The binder covers a patch of the ribosomal silencing factor RsfS, from Clostridia, where a face of β-strands meets a leucine-bearing loop and a helical stretch near the C-terminus. Aromatic and aliphatic side chains make up much of this surface, with acidic ones alongside. All structures and outcomes here are computed, with each effect judged by comparing predicted interfaces rather than by experiment.

The target: MIQTILADKKAKNIEIIDLEGKTILADRFVIATGTSVTHVKALAGEVEEMMKNNHQIMPDHIEGYHSGRWILLDYGDVVVHVFHAEERDFYSLEKLWRASRS

The starting antibody Fv: VH: QVQLQETGGGLVQPGGSMKISCVTSGFPLKYSAMSWVRQSPGKGLEWVAEIKAAILGDTTYYAPSVKGRFTVSRDDSQNMVYLQMNNLRAEDTGIYYCAQKPPGSPGMEYWGQGTTVTVSS VL: DIVLTQTPLTLPVSPGQRATISCRASQSLPGSRKSYYNWYQQKPGQPPKLLVHAVTNLASGVPARFSGSGSGTDFTLTIHPVEPEDFATYYCQQVYYDSQTFGGGTKLEIK

Numbering runs sequentially along each chain. At the outset, heavy-chain Tyr31 lies across target Glu63, Leu72 and Asp74, hydrogen-bonding to Asp74. Heavy-chain Ile55, Leu56 and Pro103 surround target Trp70, while the light chain meets target Glu86, Glu87 and Phe90. This design is the current lead until a mutant outranks it.

Heavy-chain Ala54Leu and Gly104Tyr with light-chain Tyr36His and Tyr97Glu leave predicted affinity essentially unchanged. Leu54 adds target Ile24 to the existing Leu25 contact, and Tyr104 reaches target Glu63 and Gly64. The light chain, however, gives up its tyrosine contacts with target Phe90, its hydrogen bond to Glu87 and a salt bridge to Glu86. Gains and losses may cancel, and nothing is kept.

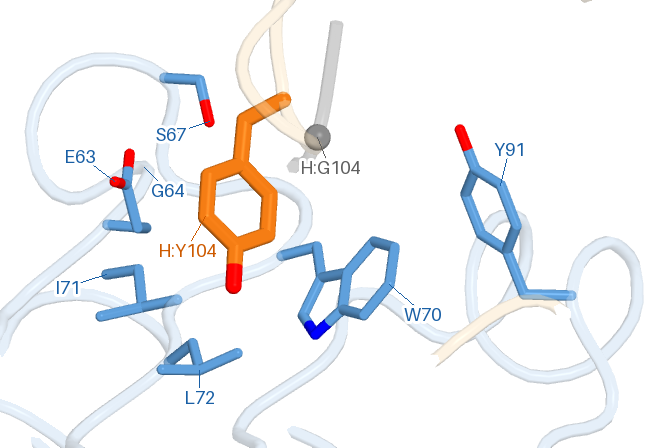
Heavy-chain Gly104Tyr near target Glu63, Gly64 and Trp70, with the old side chain gray, the new one orange and target residues blue. These views use one predicted model apiece and draw its polar contacts as dashes; the discussion ignores those that don't recur across predictions.

The pairing of heavy-chain Lys30Arg and Gly104Leu ranks worse. The original residues only graze the target, Lys30 at Asp74 and Gly104 around Trp70. The mutant cannot be placed reliably, so its contacts offer no explanation.

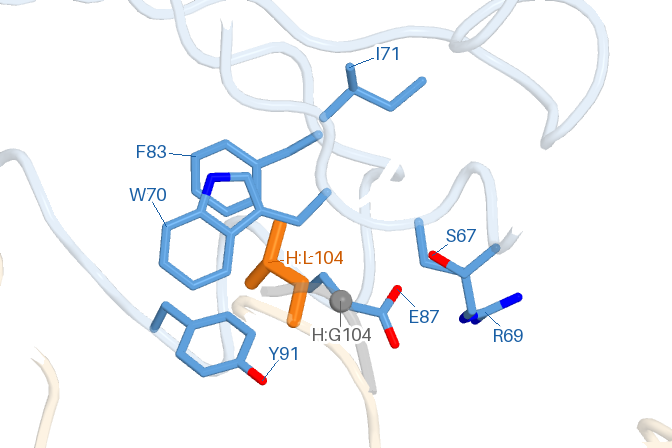
Heavy-chain Gly104Leu, laid onto the earlier pose, near target Arg69, Trp70 and Tyr91.

With heavy-chain Tyr31Asn, Pro103Arg, Gly104Ser and Ser105Ile, predicted affinity is far lower. The binding geometry is again uncertain. Losing the ring that spans target Glu63, Leu72 and Asp74 could be costly, as could rebuilding CDR-H3 next to target Trp70.

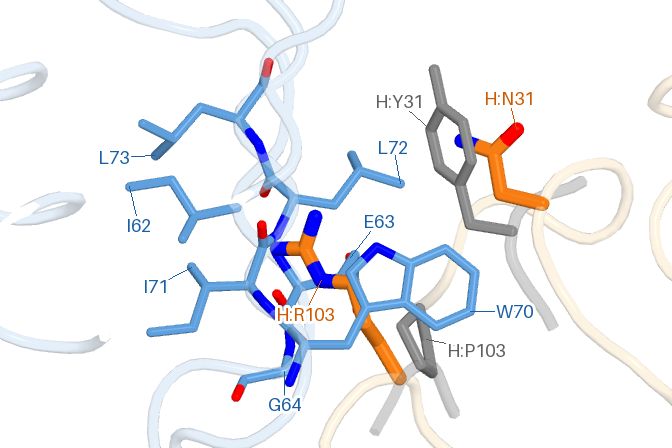
Heavy-chain Pro103Arg and Tyr31Asn, laid onto the earlier pose, near target Glu63, Trp70 and Leu72.

Heavy-chain Ala54Leu, Ile55Val, Pro103Phe and Pro106Arg together are predicted to improve binding. Where proline met target Glu63 and Trp70, Phe103 also covers Gly64 and Leu72, plausibly because a flat ring can settle close against the strand beside a glycine. Leu54 again picks up target Ile24, and Arg106 reaches target Phe90. The shorter Val55 slips off target Trp70 but retains Leu25, Phe29 and the backbone hydrogen bond to Trp97. Broader nonpolar burial seems to outweigh the loss of light-chain bonds to target Glu86 and Glu87, though no single edit can be credited. All four enter the current lead.

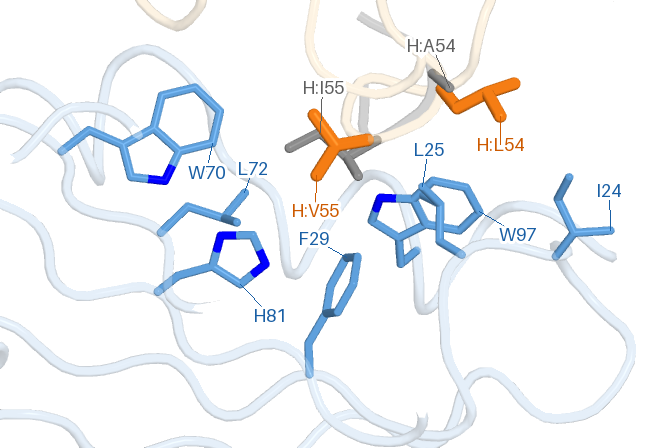
Heavy-chain Ile55Val and Ala54Leu beside target Ile24, Leu25, Phe29 and Trp97.

On its own, heavy-chain Ser105Glu is predicted to boost binding and is carried forward. Neither serine nor glutamate engages the target consistently here, so contacts do not explain the gain. An effect on CDR-H3 conformation is one possibility.

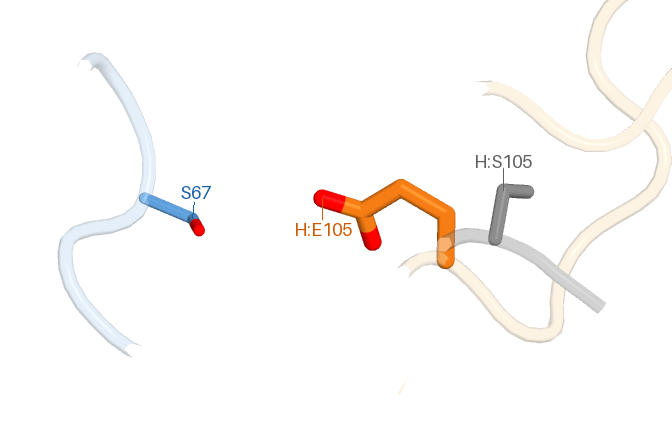
Heavy-chain Ser105Glu near target Ser67.

A mutant carrying heavy-chain Pro28Leu, Tyr31Leu and Leu56Glu plus light-chain Tyr97Phe ranks far worse. Leu31 keeps target Glu63 but loses His61, Leu72 and Asp74, hydrogen bond included. Glu56 holds target Tyr91 but leaves Trp70, and a carboxylate probably suits these aromatic surroundings poorly. New contacts from Leu28 to target His61 and Phe97 to target Phe90 evidently do not compensate.

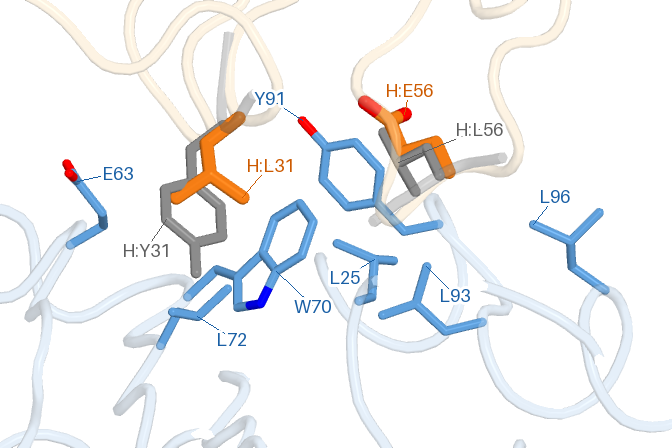
Heavy-chain Tyr31Leu and Leu56Glu with target Glu63, Trp70, Leu72 and Tyr91.

Heavy-chain Phe103Tyr, joined by light-chain Arg33Met, Tyr36Met and Tyr96Glu, is predicted to impair binding. Tyr103 preserves the phenylalanine's contacts and adds hydrogen bonding to target Trp70, but a buried hydroxyl must also pay for shedding water. Met33 trades a hydrogen bond to the target Glu86 backbone for contact with Glu87 and Phe90. Light-chain positions 36 and 96 stay unengaged, and the source of the loss is unclear.

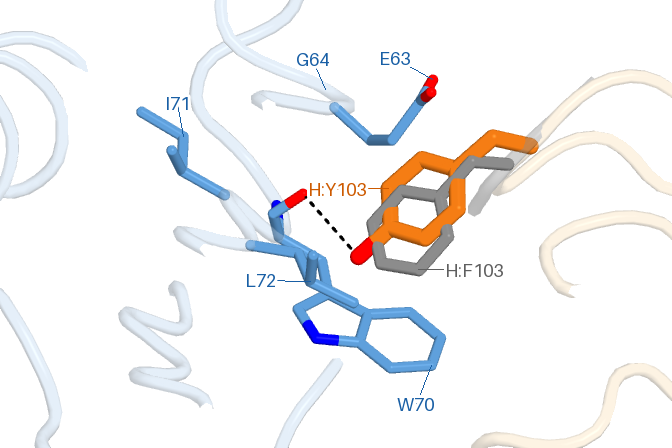
Heavy-chain Phe103Tyr among target Glu63, Gly64, Trp70 and Leu72.

Light-chain Ser35Arg ranks about level with the current lead and is not retained. Neither residue makes lasting contact with the target, so the added charge apparently finds no partner.

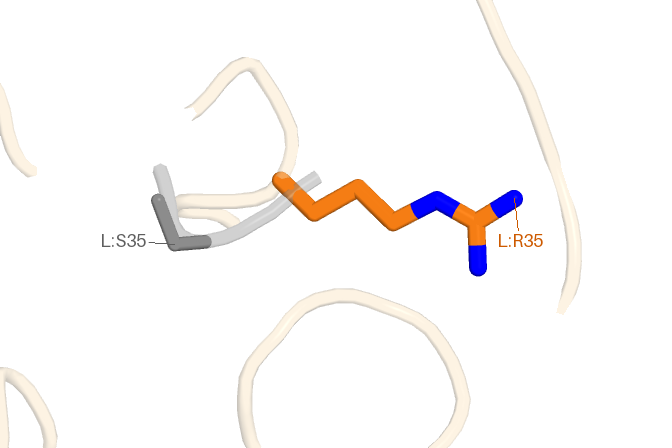
Light-chain Ser35Arg, with the old binder laid onto the new pose and no target residue close enough to draw.

Combining heavy-chain Leu56Gly, Phe103Val and Arg106Ala with light-chain Tyr96Phe gives much lower predicted affinity. Glycine removes the side chain that rested against target Trp70 and Tyr91. Val103 still meets target Glu63, Trp70 and Leu72, but exchanges the ring's cover of Gly64 for a backbone hydrogen bond. Ala106 loses a glancing contact with target Phe90, and light-chain position 96 remains uninvolved. Stripping bulk from around target Trp70 is the likeliest cause.

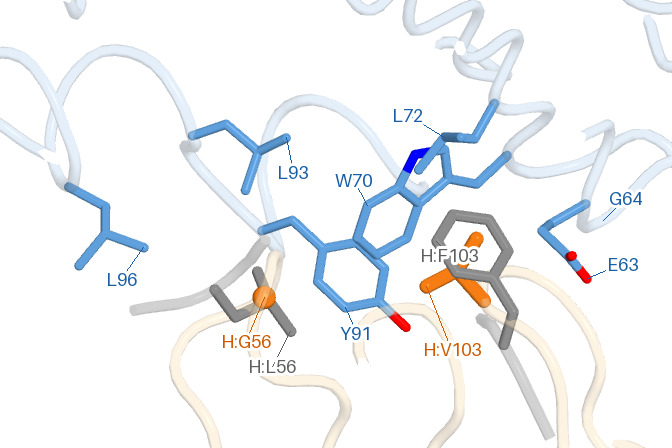
Heavy-chain Phe103Val and Leu56Gly around target Gly64, Trp70 and Tyr91.

For heavy-chain Lys101Met with light-chain Val95Thr, predicted affinity is higher, and both edits join the current lead. Neither position bears on the target before or after. They sit near the bases of the CDR3 loops and might help set their shape, but that is conjecture.

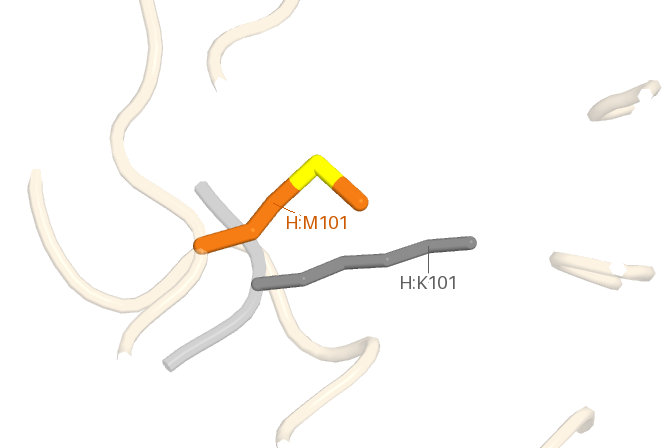
Heavy-chain Lys101Met, with no target residue near enough to show.

Heavy-chain Pro28Phe, Tyr31Asp and Leu56Ala with light-chain Tyr36Leu are predicted to diminish binding sharply. No dependable pose emerges. In the current lead's geometry, Asp31 would bring negative charge toward target Glu63 and Asp74, while Ala56 would probably fall short of target Trp70 and Tyr91.

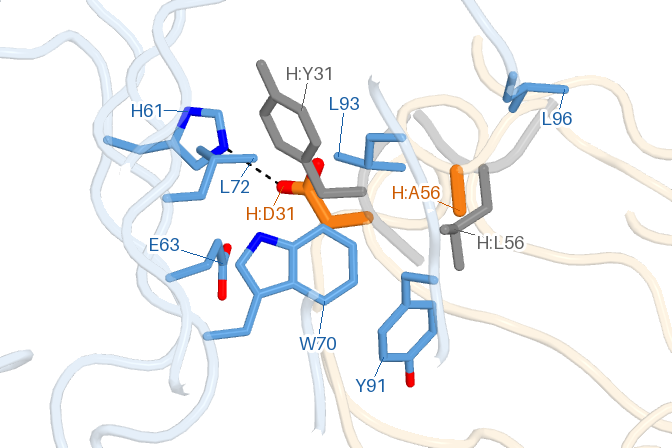
Heavy-chain Tyr31Asp and Leu56Ala with target Glu63, Trp70, Leu72 and Tyr91.

The mutant with heavy-chain Leu56Phe and light-chain Tyr97Pro ranks worse. Phe56 extends beyond target Trp70 and Tyr91 to Leu93 and Leu96, and Pro97 still meets target Phe90. Meanwhile, heavy-chain Leu54 loses target Ile24, and heavy-chain Tyr31 takes over from Lys30 at target Leu25. The larger ring may shift CDR-H2, although the proline could equally be responsible.

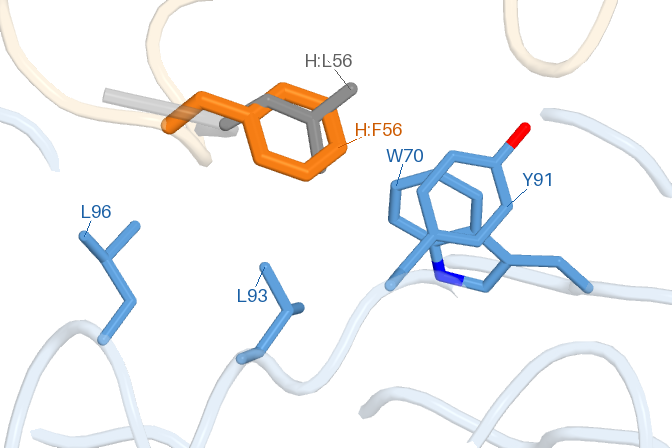
Heavy-chain Leu56Phe against target Trp70, Tyr91, Leu93 and Leu96.

Heavy-chain Pro28Val and Gly107Gln make no appreciable difference to predicted binding, so the current lead stands. Valine, compact and nonpolar, meets target His61 as proline does, and position 107 stays out of the interface.

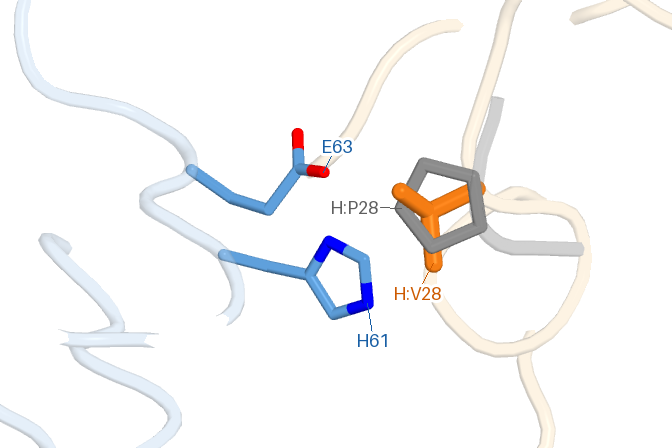
Heavy-chain Pro28Val beside target His61 and Glu63.

When heavy-chain Pro28Val comes with heavy-chain Tyr31Arg and Leu56Asn and light-chain Arg33Lys, predicted affinity is far lower. The model cannot settle on a pose. Val28 was just tolerated and Arg33 only skimmed target Phe90, so suspicion falls on the other two edits. Arginine complements the target's nearby acids in charge but may not replace the tyrosine's fit, and asparagine puts a polar amide where leucine met aromatic rings.

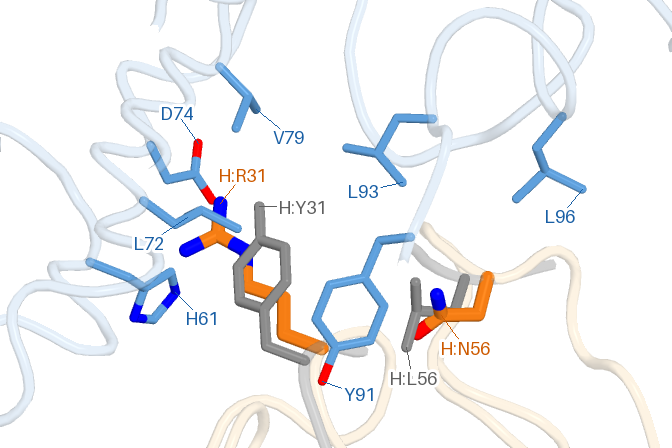
Heavy-chain Tyr31Arg and Leu56Asn, laid onto the earlier pose, near target His61, Asp74 and Tyr91.

Heavy-chain Pro28Ala, Tyr31His, Val55Trp and Gly57Thr are predicted to impair binding severely. Trp55 adds target Leu72 and Val79, and Thr57 presses against target Leu96 and Trp97. His31 hydrogen-bonds to target His61 and Glu63 but abandons Leu72 and Asp74, while Ala28 lets go of His61. Heavy-chain Lys30 loses target Leu25 and its salt bridge to Asp74, and Leu54 loses target Ile24. Extra bulk in CDR-H2 appears unable to make up for a loosened CDR-H1.

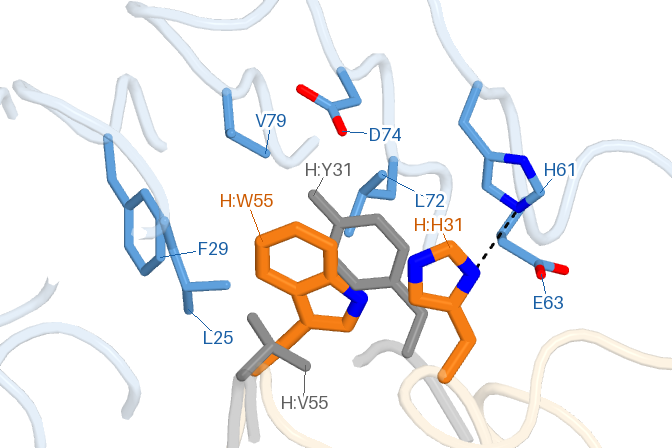
Heavy-chain Val55Trp and Tyr31His with target Leu25, His61, Leu72, Asp74 and Val79.

The best design overall carries heavy-chain Ala54Leu, Ile55Val, Lys101Met, Pro103Phe, Ser105Glu and Pro106Arg, with light-chain Val95Thr. It ranks far better than the start, and its interface is predicted with confidence.

Its sequence: VH: QVQLQETGGGLVQPGGSMKISCVTSGFPLKYSAMSWVRQSPGKGLEWVAEIKALVLGDTTYYAPSVKGRFTVSRDDSQNMVYLQMNNLRAEDTGIYYCAQMPFGERGMEYWGQGTTVTVSS VL: DIVLTQTPLTLPVSPGQRATISCRASQSLPGSRKSYYNWYQQKPGQPPKLLVHAVTNLASGVPARFSGSGSGTDFTLTIHPVEPEDFATYYCQQTYYDSQTFGGGTKLEIK

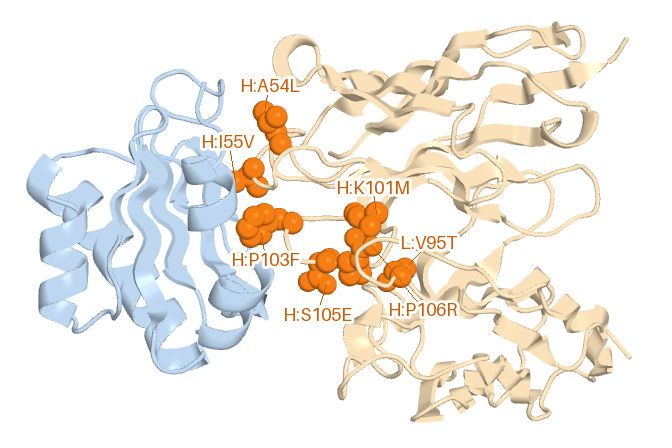
The final complex, with the target pale blue, the binder pale orange and side chains that differ from the start as orange spheres.

For this target, the predictions favor a largely nonpolar heavy-chain grip around Trp70, with a polar anchor at Asp74. Heavy-chain position 31 appears to need tyrosine, whose ring spans target His61, Glu63 and Leu72 while it hydrogen-bonds to Asp74, supported by the heavy-chain Lys30 salt bridge. Heavy-chain Leu54 and Val55 supply aliphatic cover for target Ile24, Leu25 and Phe29, with the Val55 backbone bonded to target Trp97. Leucine suits heavy-chain position 56 against target Trp70 and Tyr91, and phenylalanine suits position 103 over target Gly64, Trp70 and Leu72. At the edges, proline or valine serves at heavy-chain position 28, and light-chain Tyr97 covers target Phe90. Heavy-chain Glu105 is favored too, as is heavy-chain Met101 paired with light-chain Thr95, despite their lack of direct contacts.

The predictions argue against replacing heavy-chain Tyr31, Leu56 or Phe103: every mutant that does so ranks worse, though always with other edits present. Small or polar residues at position 56 look especially unpromising, and extra bulk or hydrogen bonds are no assurance of a gain when established contacts slip elsewhere.